Researcher: The target is a polymerase beta nucleotidyltransferase domain-containing protein from Gammaproteobacteria, and the binder is an antibody Fv.

Target: MTLTGLACYDFVSQLAALPFVEAIWLFGSRARGDHRERSDIDLAIECPSASEAQWQQVLAIVDEADTLLPIDCVRLDEESPQSPLYQAILRDRVPLYRRMTP

Starting design: VH: QITLKESGPTLVKPTQTLTLTCTVSGFSSYLNRVHWIRQPPGKALEWLGVIRQKKYIFYNAAFMSRLTITKDNSKNQVVLTMNNMDPVDTATYYCARGESLHDSIAYWGQGTLVTVSS VL: DIQMTQSPSSLSASVGDRVTITCKASQDIDDELAWYQQKPGKAPKLLIYDASNRLTGVPDRFSGSGYGTDFTFTISSLQPEDIATYFCQQSDDYPWTFGQGTKLEIK

What is the site like?

Modeller: It spans helices, strands and loops, mixing acidic residues such as Asp40, Asp63 and Asp72 with nonpolar ones such as Phe27, Leu68, Pro70 and Leu85. All structures and outcomes here are computed, not measured. Binder residues carry HC or LC for heavy or light chain, and unprefixed residues are the target's. Numbering is sequential along each chain.

Researcher: HC Gln53 rests against target Val62. What does HC Q53W do?

Modeller: It gives a predicted loss. No reliable pose emerges, so contacts cannot explain it, though tryptophan may be too bulky.

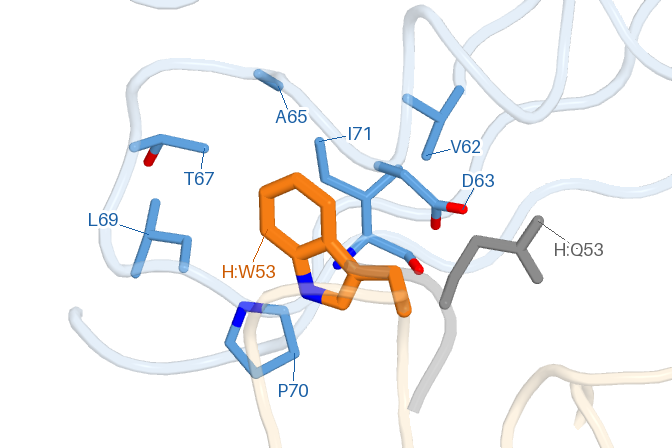
HC Q53W near target Val62, with the old side chain gray, the new one orange and target residues blue. Only one of the repeated predictions is pictured each time, with dashes for its possible hydrogen bonds; the text follows the consensus of the predictions, so the two can differ.

Researcher: HC Lys54 and HC Tyr56 both hydrogen-bond to Thr67's backbone. The lysine also touches Thr67 and Ile71, the tyrosine Leu68. What about HC K54N+Y56F?

Modeller: This candidate is expected to be a stronger binder and becomes the working design. HC Asn54 hydrogen-bonds to the backbones of Leu69 and Ile71, while HC Phe56 covers Leu68, Leu69 and Pro70. Both plausibly fit this stretch better, but their contributions cannot be separated.

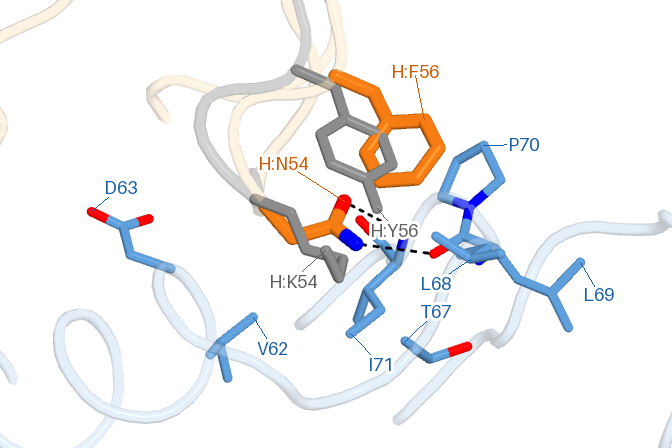
HC K54N+Y56F beside target Thr67 through Ile71.

Researcher: HC Ser29 has no lasting target contact. How does HC S29V fare?

Modeller: It is predicted to be very damaging, and its pose is uncertain. Branched valine might disturb the binder's own loop.

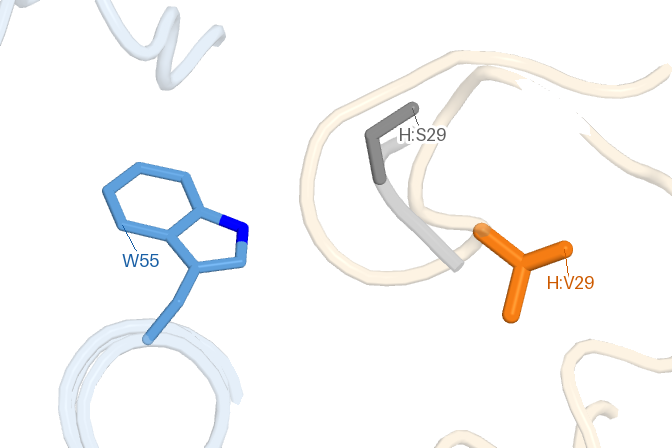
HC S29V laid onto the earlier pose, near target Trp55.

Researcher: And HC N54I, replacing the asparagine that bonds to Leu69 and Ile71?

Modeller: Expect a weaker binder. Isoleucine touches Asp63 instead, and neighbouring contacts rearrange. Its side chain cannot form hydrogen bonds, which probably explains the loss.

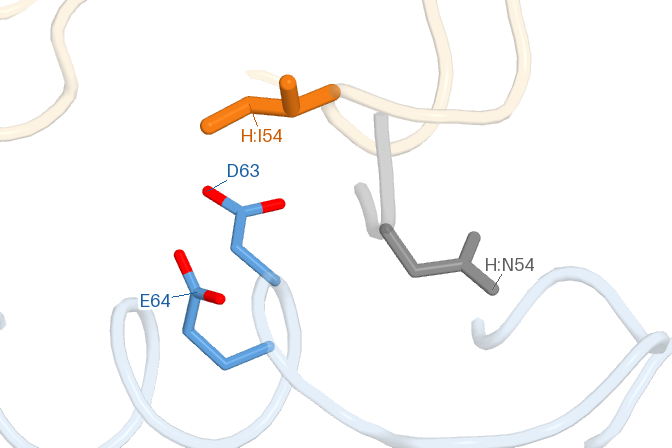
HC N54I near target Asp63 and Glu64, with the old binder laid onto the new pose.

Researcher: HC Ser100 only grazes Asp72 and Leu85. What follows from HC S100R?

Modeller: A predicted loss, although arginine reaches Phe27, Val74 and Leu85 and forms salt bridges with Asp42 and Asp72. Burying its charge among nonpolar groups may cost more than those contacts return.

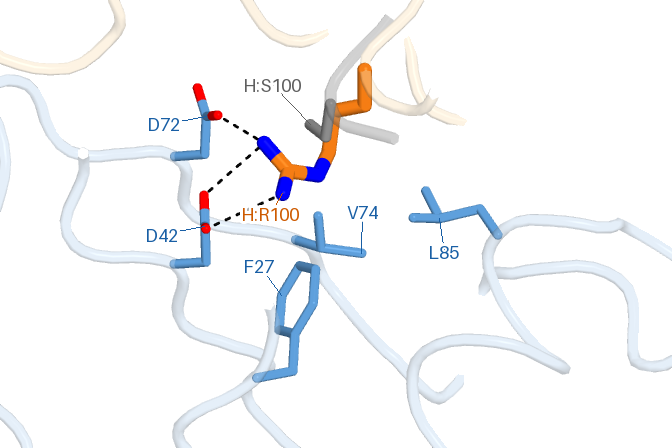
HC S100R among target Phe27, Asp42, Asp72 and Leu85.

Researcher: HC Asn32 hydrogen-bonds to Asp72. What happens with HC N32P?

Modeller: The mutation is predicted to be damaging. Proline holds no steady contact, HC Arg52 loses its bridge to Asp72, and HC Asn54 its bond to Ile71. The disturbance seems to spread between loops.

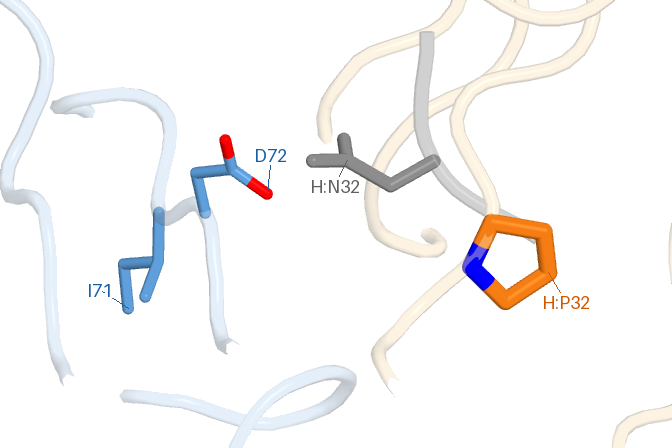
HC N32P beside target Ile71 and Asp72.

Researcher: What if HC N54E replaces the amide bonding to Leu69 and Ile71?

Modeller: That brings a large predicted loss, with no dependable pose. Glutamate's side chain cannot donate hydrogen bonds, and nearby Asp63 and Glu64 may repel it.

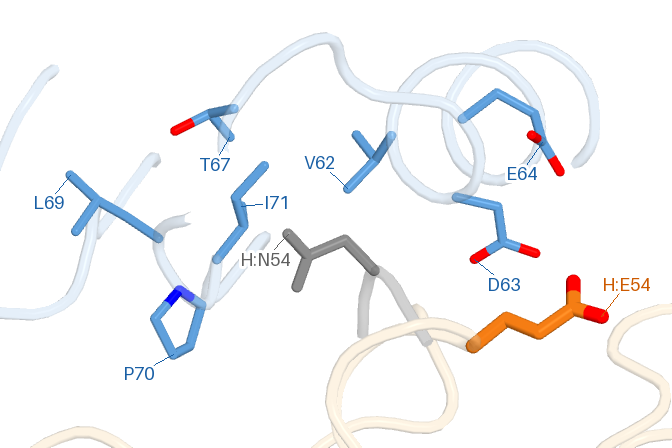
HC N54E laid onto the earlier pose, near target Asp63, Leu69 and Ile71.

Researcher: HC Lys55 lies against Asp63 and pairs with Glu64. How about HC K55I?

Modeller: It is expected to be a weaker binder. Isoleucine merely brushes Asp63, and the salt bridge is gone. This acidic patch likely prefers a positive charge.

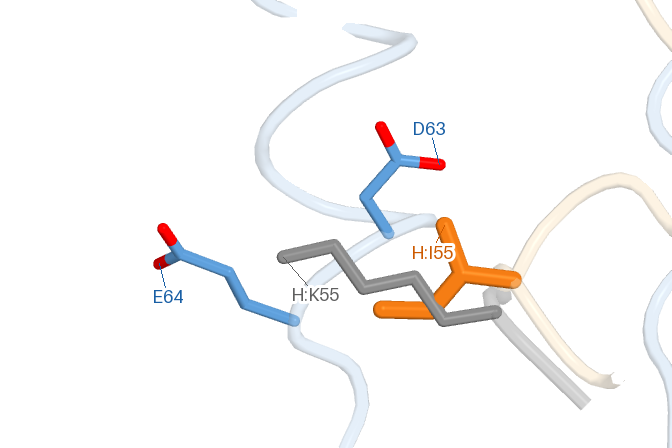
HC K55I beside target Asp63 and Glu64.

Researcher: In the working design, HC Ser28 has no stable partner, while HC Asn32 bonds to Asp72. What does HC S28L+N32H give?

Modeller: A large predicted loss. The binder cannot be placed reliably. Histidine might disrupt the Asp72 bond, but either mutation could be responsible.

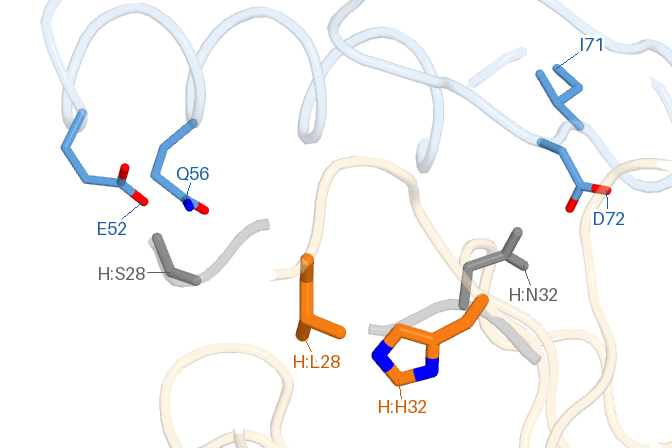
HC S28L+N32H with target Glu52, Gln56, Ile71 and Asp72.

Researcher: HC Tyr30 skims Cys73 and Arg75, and HC Arg33 forms salt bridges with Asp40 and Asp72. What about HC Y30R+R33N?

Modeller: The pair is predicted to be damaging. HC Arg30 pairs with Glu52 and touches Leu59, while HC Asn33 only hydrogen-bonds to Asp72. The new salt bridge may not repay those lost, though neither mutation is isolated.

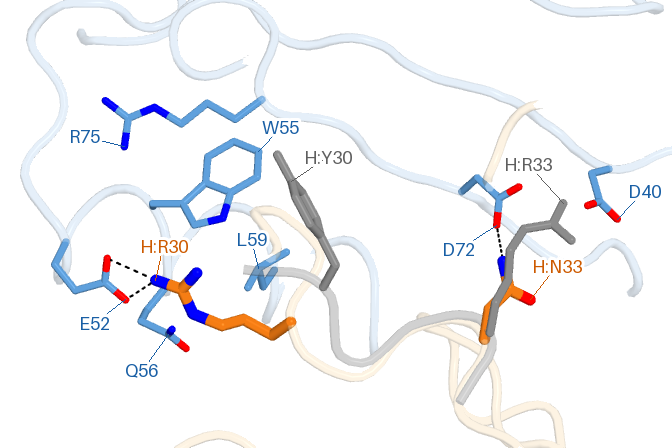
HC Y30R+R33N with target Asp40, Glu52, Leu59 and Asp72.

Researcher: How does HC S100I compare, given serine's faint contact with Asp72 and Leu85?

Modeller: It is expected to be a much stronger binder and becomes the working design. Isoleucine nestles against Phe27, Asp72 and Leu85, and HC Gln53 gains a hydrogen bond to Cys73's backbone. Arginine reaches these residues too, so the benefit probably comes from filling the space with something compact and nonpolar.

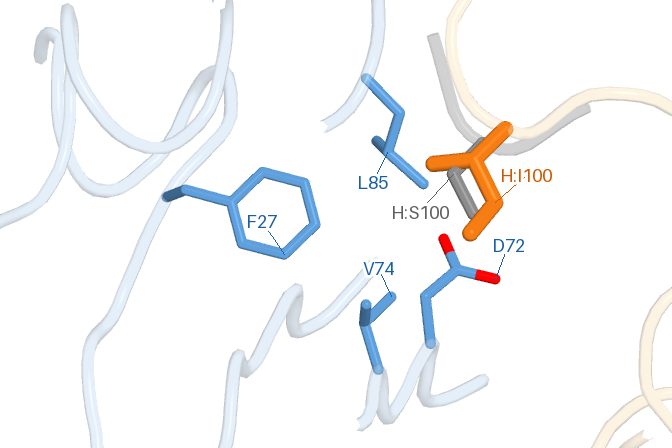
HC S100I among target Phe27, Asp72, Val74 and Leu85.

Researcher: HC Leu31 makes no persistent contact, and HC Asn54 touches Val62, Pro70 and Ile71 while keeping its backbone bonds. What of HC L31I+N54I?

Modeller: This candidate shows a predicted loss. HC Ile31 also lacks a partner, and HC Ile54 meets Asp63. Despite new contacts elsewhere, the result echoes HC N54I alone, again suggesting that asparagine's bonds matter.

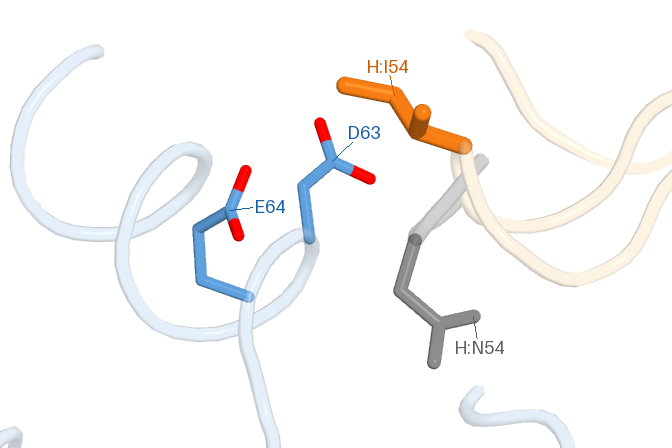
HC N54I beside target Asp63 and Glu64, with the old binder superimposed on the new pose.

Researcher: HC Arg52 bridges to Asp40 and Asp72 and leans on Pro70. What does HC R52K change?

Modeller: Expect a weaker binder. Lysine keeps Asp40 and Pro70 but loses Asp72, and HC Gln53's bond to Cys73 disappears. Arginine's broad guanidinium group seems better able to span both acids.

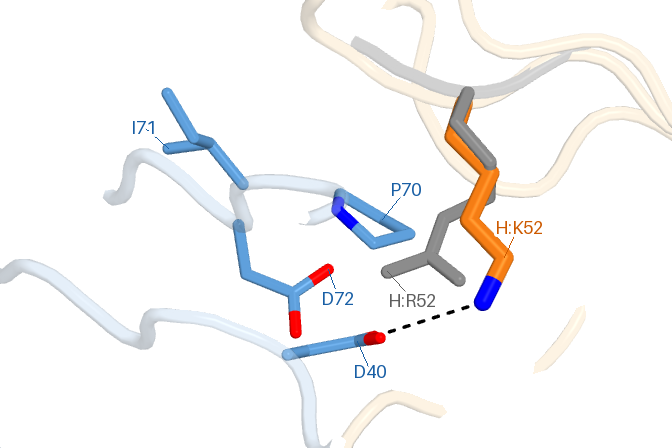
HC R52K with target Asp40, Pro70 and Asp72.

Researcher: HC Arg33 pairs with those same aspartates. And HC R33Y?

Modeller: It is predicted to be severely damaging. Tyrosine hydrogen-bonds to Asp40 and lies against Asp72, but neutral contacts apparently cannot replace salt bridges here.

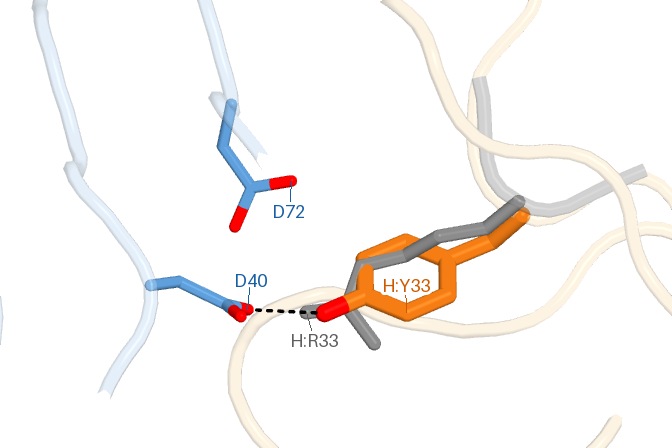
HC R33Y beside target Asp40 and Asp72.

Researcher: HC Gln53 now touches Cys73 and bonds to its backbone. How does HC Q53N do?

Modeller: It is predicted to be tolerated, with essentially no change, so the working design keeps glutamine. The shorter amide preserves both contacts, which probably suffices, although HC Phe56 loses touch with Leu68.

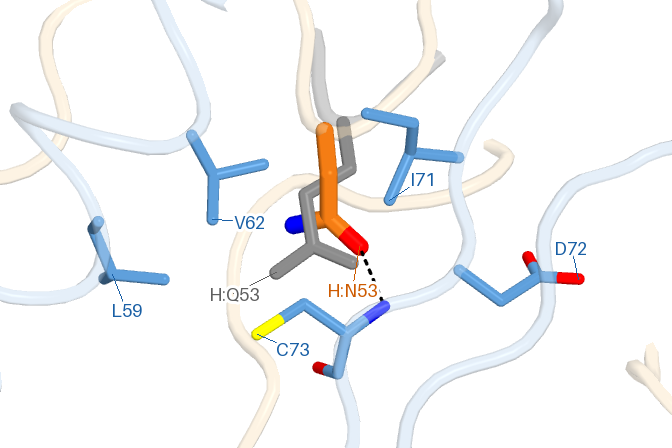
HC Q53N near target Val62 and Cys73.

Researcher: HC Ser28 now hydrogen-bonds to Glu79, and HC Asn32 still to Asp72. What comes of HC S28D+N32S?

Modeller: The predicted loss is large. HC Asp28 has no steady partner, and HC Ser32 scarcely reaches Ile71 and Asp72. Repulsion from Glu79, serine's shorter reach, or both could be responsible.

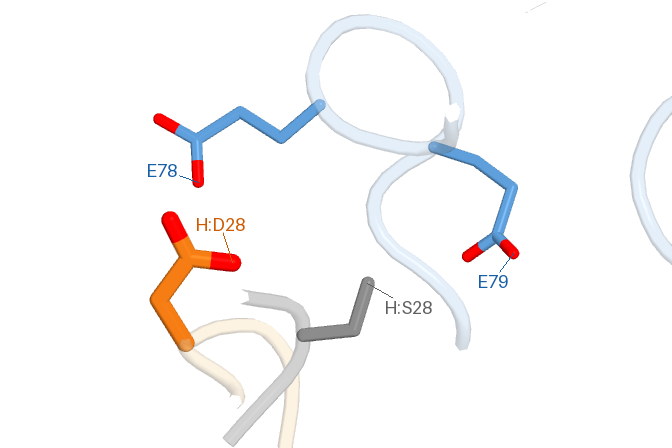
HC S28D near target Glu78 and Glu79.

Researcher: HC Phe56 covers Leu68, Leu69 and Pro70. What about HC F56I?

Modeller: It is predicted to be advantageous and joins the working design. Isoleucine covers the same residues, while HC Gln53 gains contact with Val62 and HC Asn73 loses its backbone bond to Gln56. The contacts don't clearly explain the gain, though a smaller, branched side chain may fit more snugly.

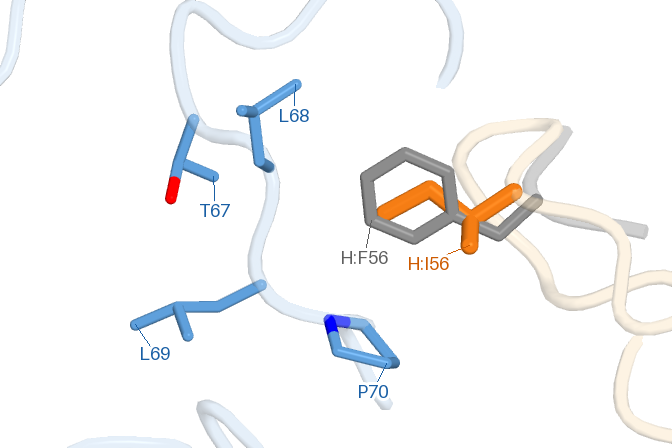
HC F56I against target Leu68, Leu69 and Pro70.

Researcher: Which candidate ranks highest overall?

Modeller: The one carrying HC K54N+Y56I+S100I, with LC unchanged. It is expected to be a much stronger binder than the start, and its interface is modelled with confidence.

Final design: VH: QITLKESGPTLVKPTQTLTLTCTVSGFSSYLNRVHWIRQPPGKALEWLGVIRQNKIIFYNAAFMSRLTITKDNSKNQVVLTMNNMDPVDTATYYCARGEILHDSIAYWGQGTLVTVSS VL: DIQMTQSPSSLSASVGDRVTITCKASQDIDDELAWYQQKPGKAPKLLIYDASNRLTGVPDRFSGSGYGTDFTFTISSLQPEDIATYFCQQSDDYPWTFGQGTKLEIK

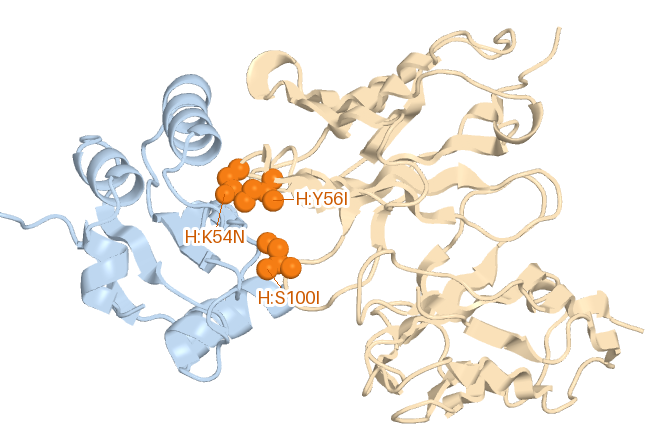
The final complex, with the target pale blue, the binder pale orange and side chains that differ from the start as orange spheres.

Researcher: What does this target want from a binder?

Modeller: The predictions favor positive charge facing its acids: HC Arg33 and HC Arg52 at Asp40 and Asp72, and HC Lys55 at Glu64. They favor amides for hydrogen bonding: HC Asn32 to Asp72, HC Asn54 to the backbones of Leu69 and Ile71, and glutamine or asparagine at HC 53 to Cys73's backbone. Isoleucine suits both nonpolar patches, at HC 56 over Leu68 through Pro70 and at HC 100 against Phe27 and Leu85. HC Phe58, HC Lys71, HC Asn73 and HC Leu101 also make contact, but no candidate tests them.

The predictions disfavor neutralizing HC 33 or HC 55, lysine at HC 52, tryptophan at HC 53, isoleucine or glutamate at HC 54, and arginine at HC 100. They also favor leaving HC 28 through HC 33 alone, even where a residue has no steady target contact.